Designing an antibody against a Pasteurellaceae aldehyde-activating protein

This site on an aldehyde-activating protein from Pasteurellaceae mixes charged side chains, greasy leucines and a polar loop. A binder, here an antibody Fv, must cover the hydrocarbon while giving partners to the polar groups it shields from water. All structures and outcomes below are computed, not measured: each change is judged by how a model rates the predicted interface.

Target: MKGKCLCGLVSISIPENKNVHACHCGNCVRWSGSPLFSLSYQQKLDISGEDFIQCYQSSEWAERAFCKKCGTHLYYHLLGTNNYELSAGLFCSENEFTLEQEIYIDSKPSFYYLGNNVPKLTEKEFLKTLGLI

Starting antibody: VH: QVQLQESGPGLVKPSQTLSLTCSFSGFSLSISSMGAGWIRQPSGKGLEWLAHIRYNDITNYNPSLKSRLTISKDTSKNQVSLKITSVTAADTAVYFCAHAKKREVVYRYWGQGTLVTVSS VL: DIQMTQSTSSLSASVGDRVTITCRASQSTLIDANWYQQKPGKAVKLLIYYNSDLESGVPSRFSGSGSGTDYTLTISSLQQEDFATYFCQQAYKLRWTFGQGTKLEIK

Predicted complex (target, then binder):
Amino acid sequence: MKGKCLCGLVSISIPENKNVHACHCGNCVRWSGSPLFSLSYQQKLDISGEDFIQCYQSSEWAERAFCKKCGTHLYYHLLGTNNYELSAGLFCSENEFTLEQEIYIDSKPSFYYLGNNVPKLTEKEFLKTLGLI
Amino acid sequence: QVQLQESGPGLVKPSQTLSLTCSFSGFSLSISSMGAGWIRQPSGKGLEWLAHIRYNDITNYNPSLKSRLTISKDTSKNQVSLKITSVTAADTAVYFCAHAKKREVVYRYWGQGTLVTVSS
Amino acid sequence: DIQMTQSTSSLSASVGDRVTITCRASQSTLIDANWYQQKPGKAVKLLIYYNSDLESGVPSRFSGSGSGTDYTLTISSLQQEDFATYFCQQAYKLRWTFGQGTKLEIK
């Protein structure tokens, strides 16, 4: 499946993945203006238009990437790895997507709720599933 | 043809500052758009990472040595430098520079290394 | 910081052998291992990055994998030029750490 930024200068190709995660952490909400809806990906990215990608190192361990022409958010990248969280909005097949879980629910702003009936993990619960605690 | 060459003093007295320079050649891109690191290897021992400077000039240091280390770029000379203050015999090693492509943090090209001996 | 441990300091093998070199991380995290080859008088060479990605120009007989805290470099059919010291390395949170090295020697 192929995702593009708004202006089309950056495109990312991945195998079919329909499982979306929602992250409510402070950095994701501040960066996106909303929870970050993402597809997890653990392989080398197949990117066209890499020269138009700008990155911001948002923590000691992560970068957030966007198109430098149109500003479209592309991905969160765990530095030193092939672990990416791709913006789900890059891919035009949203009718095929399923929300799988919400994470950092303990950090979610109180003004919204998602209506999906899915697992809702706190920061500690999520980090435990990754073996980080 | 990508080449990295370390340059250093060879011999340094205890308590002095060790200065190392890495010269880059054969790159199609300026060093201002790529990352570099310094790694050392004491005789008969493994590799110890010292410092890294990213494409965007953010620096990272080995926390056990951080107070003594400074890494910098000189884009006009295509050079990356490392300073280590207050050296002791424990700083005797072969010093390598290494290159990271663009935004990557993987060391793809390494220099041959330069021996630095700390002795009175 | 995450320690990378190569418990085997040296390994003897013959040309044509399948060789596996192991590396263990001190914690189970989202770590990807990189693998380097060092020969006397030559520059250190990147072989594998992020567990399994083969560096350009590296022969396909080299492969890598990771599971839990265990990471491996495999040489499917050992060649004469493959006798060297091999290091694993990780860079999680921009803190590069190396294994101690495994020297691969002619049997």

Numbering runs sequentially along each chain. Antibody residues are marked VH or VL, and unmarked residues belong to the target.

1. What do VH R103->V, VL L30->F and VL Y49->Q do to the starting design? The arginine forms a salt bridge with E50 and lies against I53 and C55, the leucine touches L78, and the tyrosine hydrogen-bonds to K44. Result: the prediction is about level, and the start remains the running best. Valine rests against E50 and makes a backbone hydrogen bond to it, phenylalanine reaches L78 and L132, and glutamine only grazes K44. New contacts, including a bond from VH Y55 to the C55 backbone, may offset the losses.

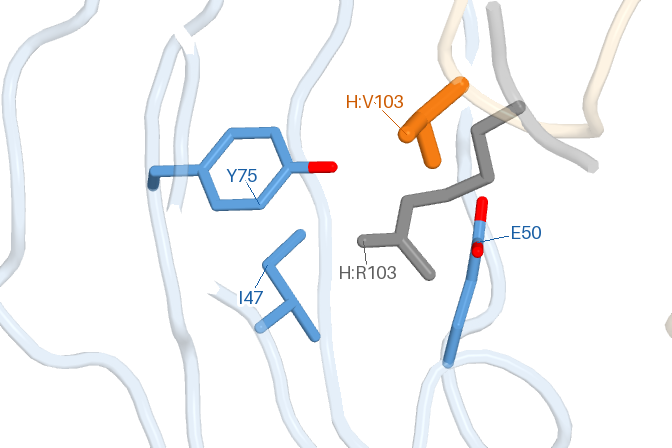
VH R103->V near I47, E50 and Y75, with the old side chain gray, the new one orange and target residues blue. Only one of the repeated predictions is pictured each time, with dashes for its possible hydrogen bonds; the text counts only contacts that most of the models share.

2. How do VH K102->N, VH R103->M and VL K93->L fare? The VH residues form salt bridges with D51 and E50, respectively, and the VL lysine leans on W61. Result: the calculation strongly disfavors them. No reliable binding arrangement emerges. Removing three positive charges near acidic residues may be too costly.

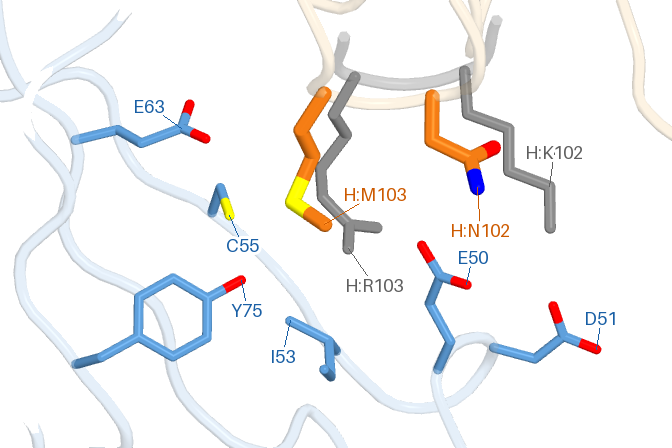
VH R103->M and VH K102->N with E50, D51, I53 and C55.

3. What follows from VH Y55->L, VH R103->P and VL Y50->S? VH Y55 skims C55 and E63, the arginine pairs with E50, and VL Y50 covers G80, T81 and N82. Result: this candidate comes out far behind in the prediction. Its placement is uncertain, but serine may cover the target loop poorly, and proline may distort the antibody's backbone.

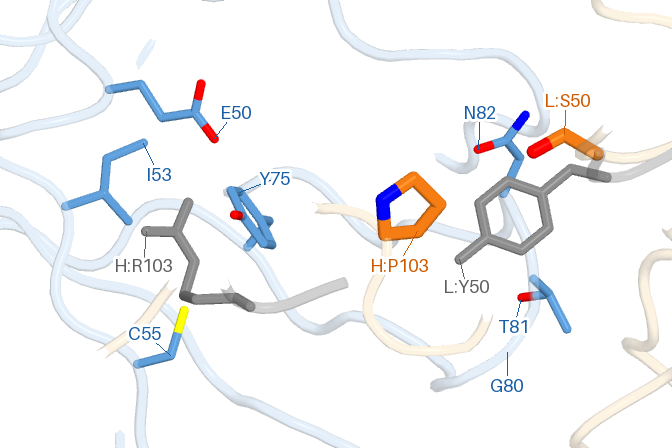
VH R103->P and VL Y50->S with E50, C55, G80, T81 and N82.

4. What about VH R103->G, VL T29->Y and VL L30->K? The old residues meet E50, L132 and L78, respectively. Result: binding is predicted to be much weaker. The model cannot place the antibody reliably. Glycine may loosen its loop, and a charged lysine is plausibly a poor neighbor for L78.

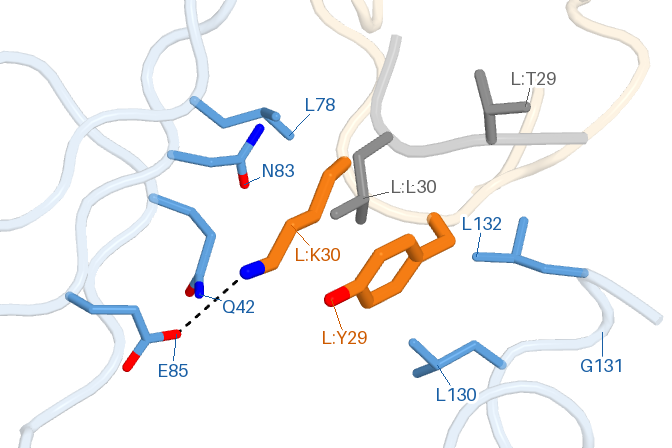
VL L30->K and VL T29->Y with L78, N83, L130 and L132.

5. How does the design respond to VH R54->N, VH Y55->W and VL D32->N? The arginine bonds to Q57, pairs with E63 and touches L79, while the tyrosine brushes C55 and E63. The aspartate meets T81 and bonds to the N82 backbone. Result: the set is heavily disfavored by the calculation. There is no dependable complex to inspect, though asparagine lacks the reach and charge that probably let arginine serve its different partners.

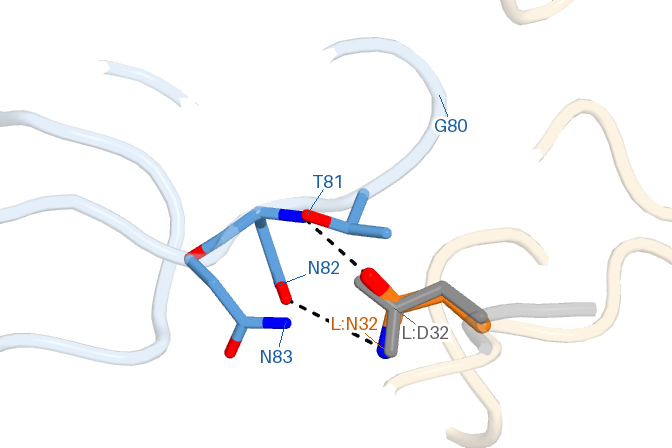
VL D32->N beside G80, T81, N82 and N83.

6. What happens with VH L29->S, VH S33->N and VH A100->V? None of the old residues keeps contact with the target. Result: the prediction is essentially unchanged, and the changes are not kept. The new residues also make no lasting contact, which may explain the tie, although VL T29 loses touch with L132.

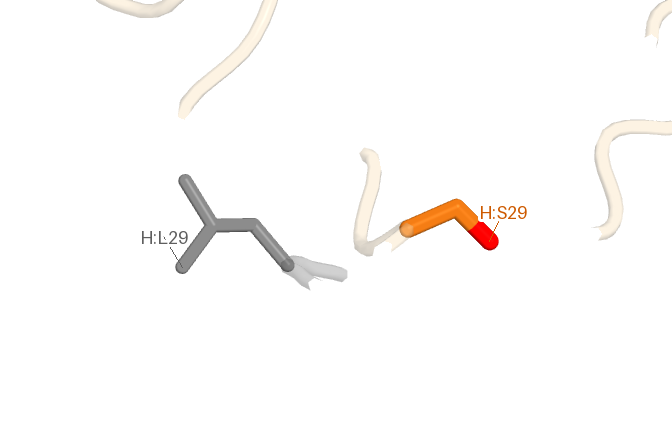
VH L29->S, with no target residue near enough to draw.

7. Where do VH R103->K, VL Y50->R and VL L94->I lead? The arginine pairs with E50, the tyrosine lies along G80 to N82, and the leucine meets L79. Result: the candidate is predicted to bind far more weakly. Its geometry is unresolved. Keeping a positive charge at VH 103 is not sufficient here, and losing the aromatic ring or reshaping the leucine may contribute.

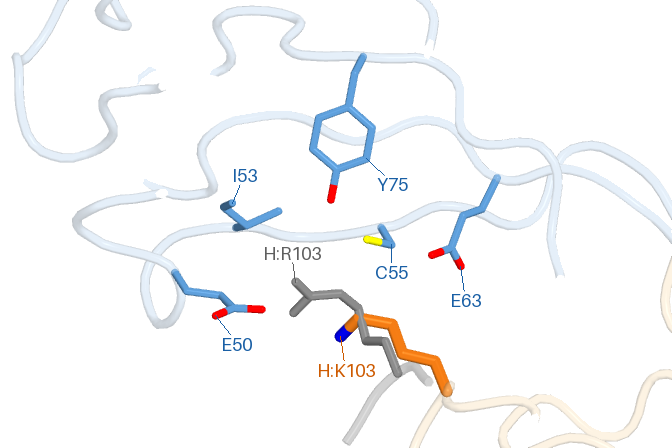
VH R103->K with E50, I53, C55 and E63.

8. What is the effect of VH S33->D, VH T59->I and VL Y92->T? Of the old residues, only the tyrosine has a steady partner, L78. Result: the candidate comes out ahead in the prediction and becomes the running best, carrying all three changes forward. VL T92 sits against T81, and VL Q27 replaces VL T29 against L132. The new VH residues make no steady contact, so a better fit of the small, polar threonine is a likely but unproven explanation.

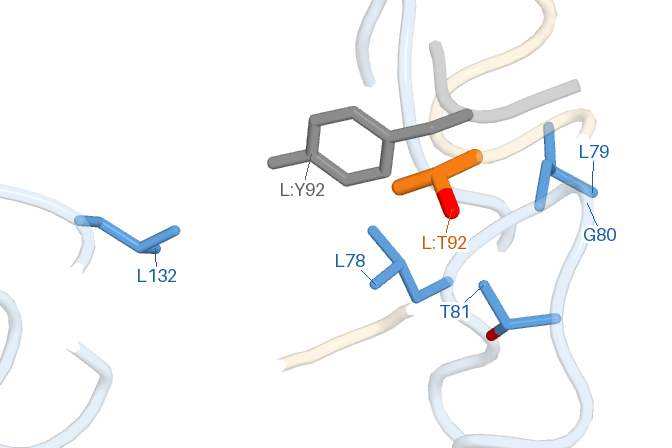
VL Y92->T among L78, L79, G80 and T81.

9. How do VH Y55->T, VH R103->I and VL A91->D compare? The tyrosine grazes C55 and E63, the arginine holds E50 and C55, and the alanine just reaches L79 and G80. Result: they fall far behind in the prediction. No trustworthy arrangement appears. Aspartate may bury a charge near L79, compounding the loss of the salt bridge.

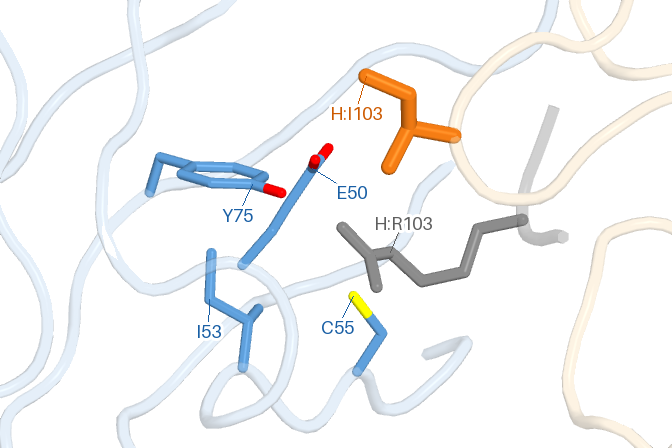
VH R103->I with E50, I53, C55 and Y75.

10. What comes of VL A33->V, VL D53->N and VL E55->Q? The aspartate now only brushes K44 and N82, and the other two have no lasting target contact. Result: the calculation favors this candidate, and all three changes enter the running best. Asparagine makes the same faint contacts, while VL K93 gains one with L78. These contacts explain little, though removing two negative charges or subtly repositioning the loops might help.

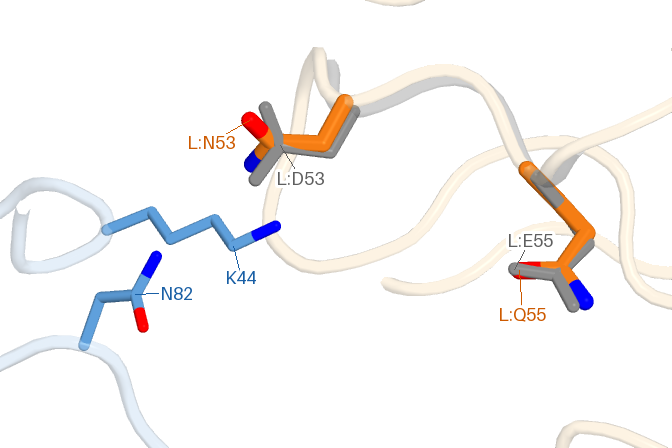
VL D53->N and VL E55->Q with K44 and N82.

11. What do VH N56->S, VH R103->S and VL D32->P bring? In the running best, the asparagine bonds to Q57, the arginine pairs with E50, and the aspartate bonds to N83 and the N82 backbone. Result: much weaker binding is predicted. The model finds no convincing complex. The serines may be too short for those partners, and proline's side chain cannot hydrogen-bond.

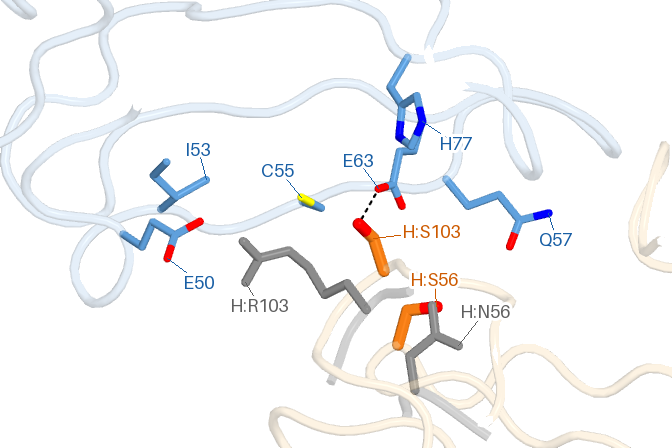
VH R103->S and VH N56->S with E50, C55 and Q57.

12. How does the antibody fare with VH N56->D, VL Y49->G and VL L94->I? The first two old residues hydrogen-bond to Q57 and K44, respectively, and the leucine touches L79. Result: it is strongly disfavored by the calculation. New contacts cannot be assigned with confidence. Glycine may leave a gap in the framework, and isoleucine, also present in candidate 7, may fit L79 less well.

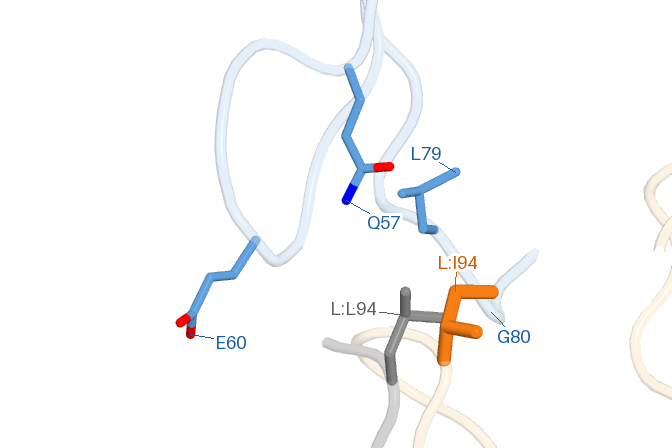
VL L94->I with Q57, E60, L79 and G80.

13. What happens with VL L30->K, VL Y49->E and VL T92->Y? The leucine touches L78, the tyrosine bonds to K44, and the threonine meets T81. Result: the prediction puts this candidate far behind. Glutamate forms a salt bridge with K44, but VH R108 also comes close to that positive charge. The new lysine lies against N83, the new tyrosine meets L78, and contacts with L130 and L132 disappear. Repulsion and lost packing may outweigh the added bridge.

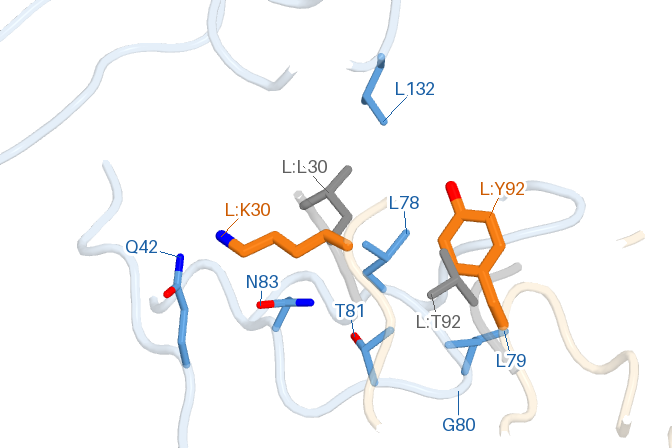
VL L30->K and VL T92->Y with L78, T81, N83 and L132.

14. What about VH L29->S, VL N53->D and VL T92->Y? The leucine has no steady target partner, the asparagine skims K44 and N82, and the threonine rests against T81. Result: the candidate is predicted to bind much more weakly. Tyrosine meets L78, while VL K93 loses L78 and VL Q27 loses L132. Contacts at the other changed positions stay the same, and the serine is tolerated in candidate 6, so suspicion falls on tyrosine, although the restored negative charge could matter.

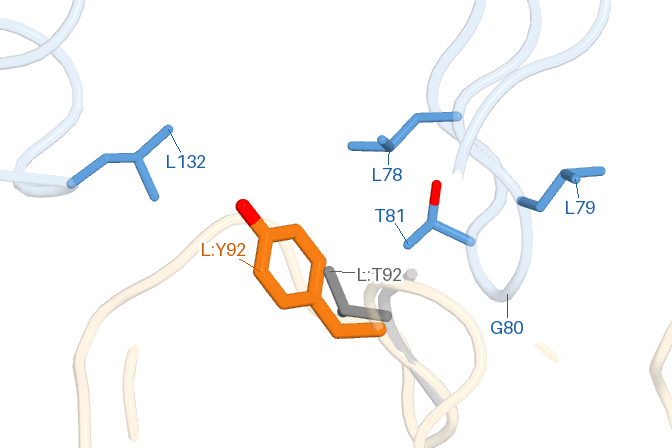
VL T92->Y near L78, T81 and L132.

15. What follows from VH D33->S, VH I59->T and VL T92->Y? Only the VL threonine has a steady partner, T81. Result: the calculation heavily disfavors this reversal of candidate 8. Tyrosine again takes up L78, and the same VL K93 and VL Q27 contacts vanish, although VL L30 gains L130. The recurring pattern suggests that the large ring unsettles its neighbors, but no candidate tests it alone.

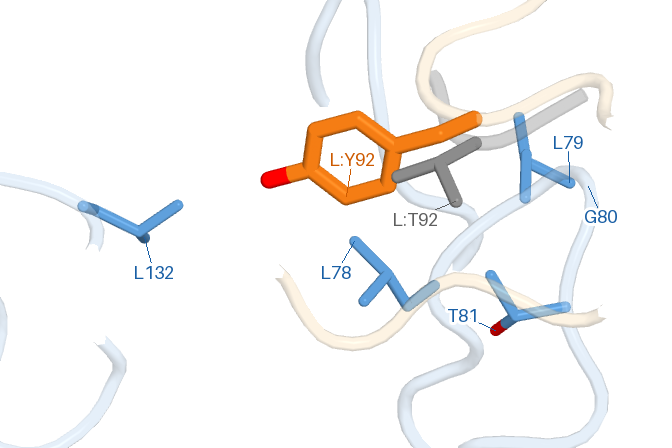
VL T92->Y with L78, L79, G80, T81 and L132.

16. How do VH Y55->I, VL D32->T and VL Y50->H turn out? VH Y55 brushes C55 and E63, the aspartate engages T81 to N83, and VL Y50 covers G80 to N82. Result: they come out far behind in the prediction. Isoleucine makes no steady contact, threonine keeps T81 and N82 but lacks the N83 bond, and histidine touches only N82. VH R54 also loses its Q57 bond and L79 contact. A new salt bridge from VL K93 to E60 apparently cannot repay these losses.

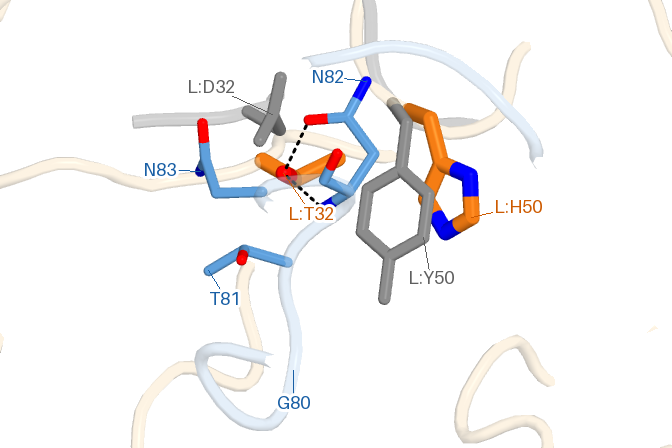
VL D32->T and VL Y50->H beside G80, T81, N82 and N83.

The overall best is candidate 10, which is predicted to bind far more tightly than the start and has a confidently modelled interface. It carries VH S33->D, VH T59->I, VL A33->V, VL D53->N, VL E55->Q and VL Y92->T.

Final antibody: VH: QVQLQESGPGLVKPSQTLSLTCSFSGFSLSISDMGAGWIRQPSGKGLEWLAHIRYNDIINYNPSLKSRLTISKDTSKNQVSLKITSVTAADTAVYFCAHAKKREVVYRYWGQGTLVTVSS VL: DIQMTQSTSSLSASVGDRVTITCRASQSTLIDVNWYQQKPGKAVKLLIYYNSNLQSGVPSRFSGSGSGTDYTLTISSLQQEDFATYFCQQATKLRWTFGQGTKLEIK

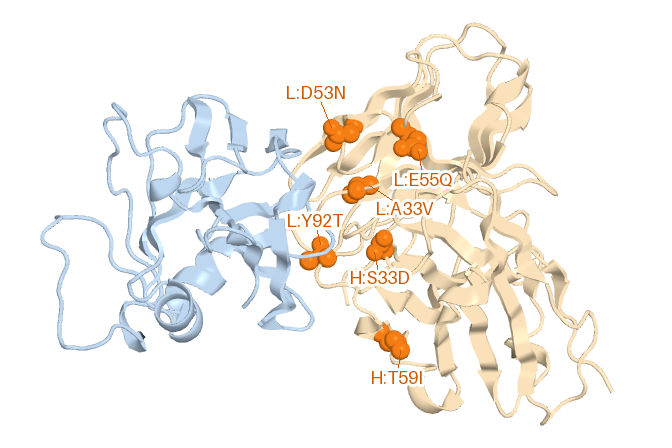
The final complex, with the target pale blue, the antibody pale orange and side chains that differ from the start as orange spheres.

The predictions favor a binder that follows the target closely from L78 to N83. That means hydrophobic VL L30 and VL L94 against L78 and L79, aromatic VL Y50 over G80 to N82, hydrogen-bonding VL D32 at N82 and N83, and small VL T92 beside T81. The long VL K93 spans W61 and L78, VL Y49 bonds to K44, and VL Q27 and VL T29 cover L132 and L130. Arginines at VH 54 and VH 103 answer the acids E63 and E50, while VH N56 bonds to Q57.

The predictions disfavor combinations that put tyrosine at VL 92, lysine at VL 30 or isoleucine at VL 94, or that replace VL D32 or VL Y50. Replacing VH R103 usually accompanies a large predicted loss, though candidate 1, with valine, holds level. Because every change comes in a group, these preferences for single positions remain inferences.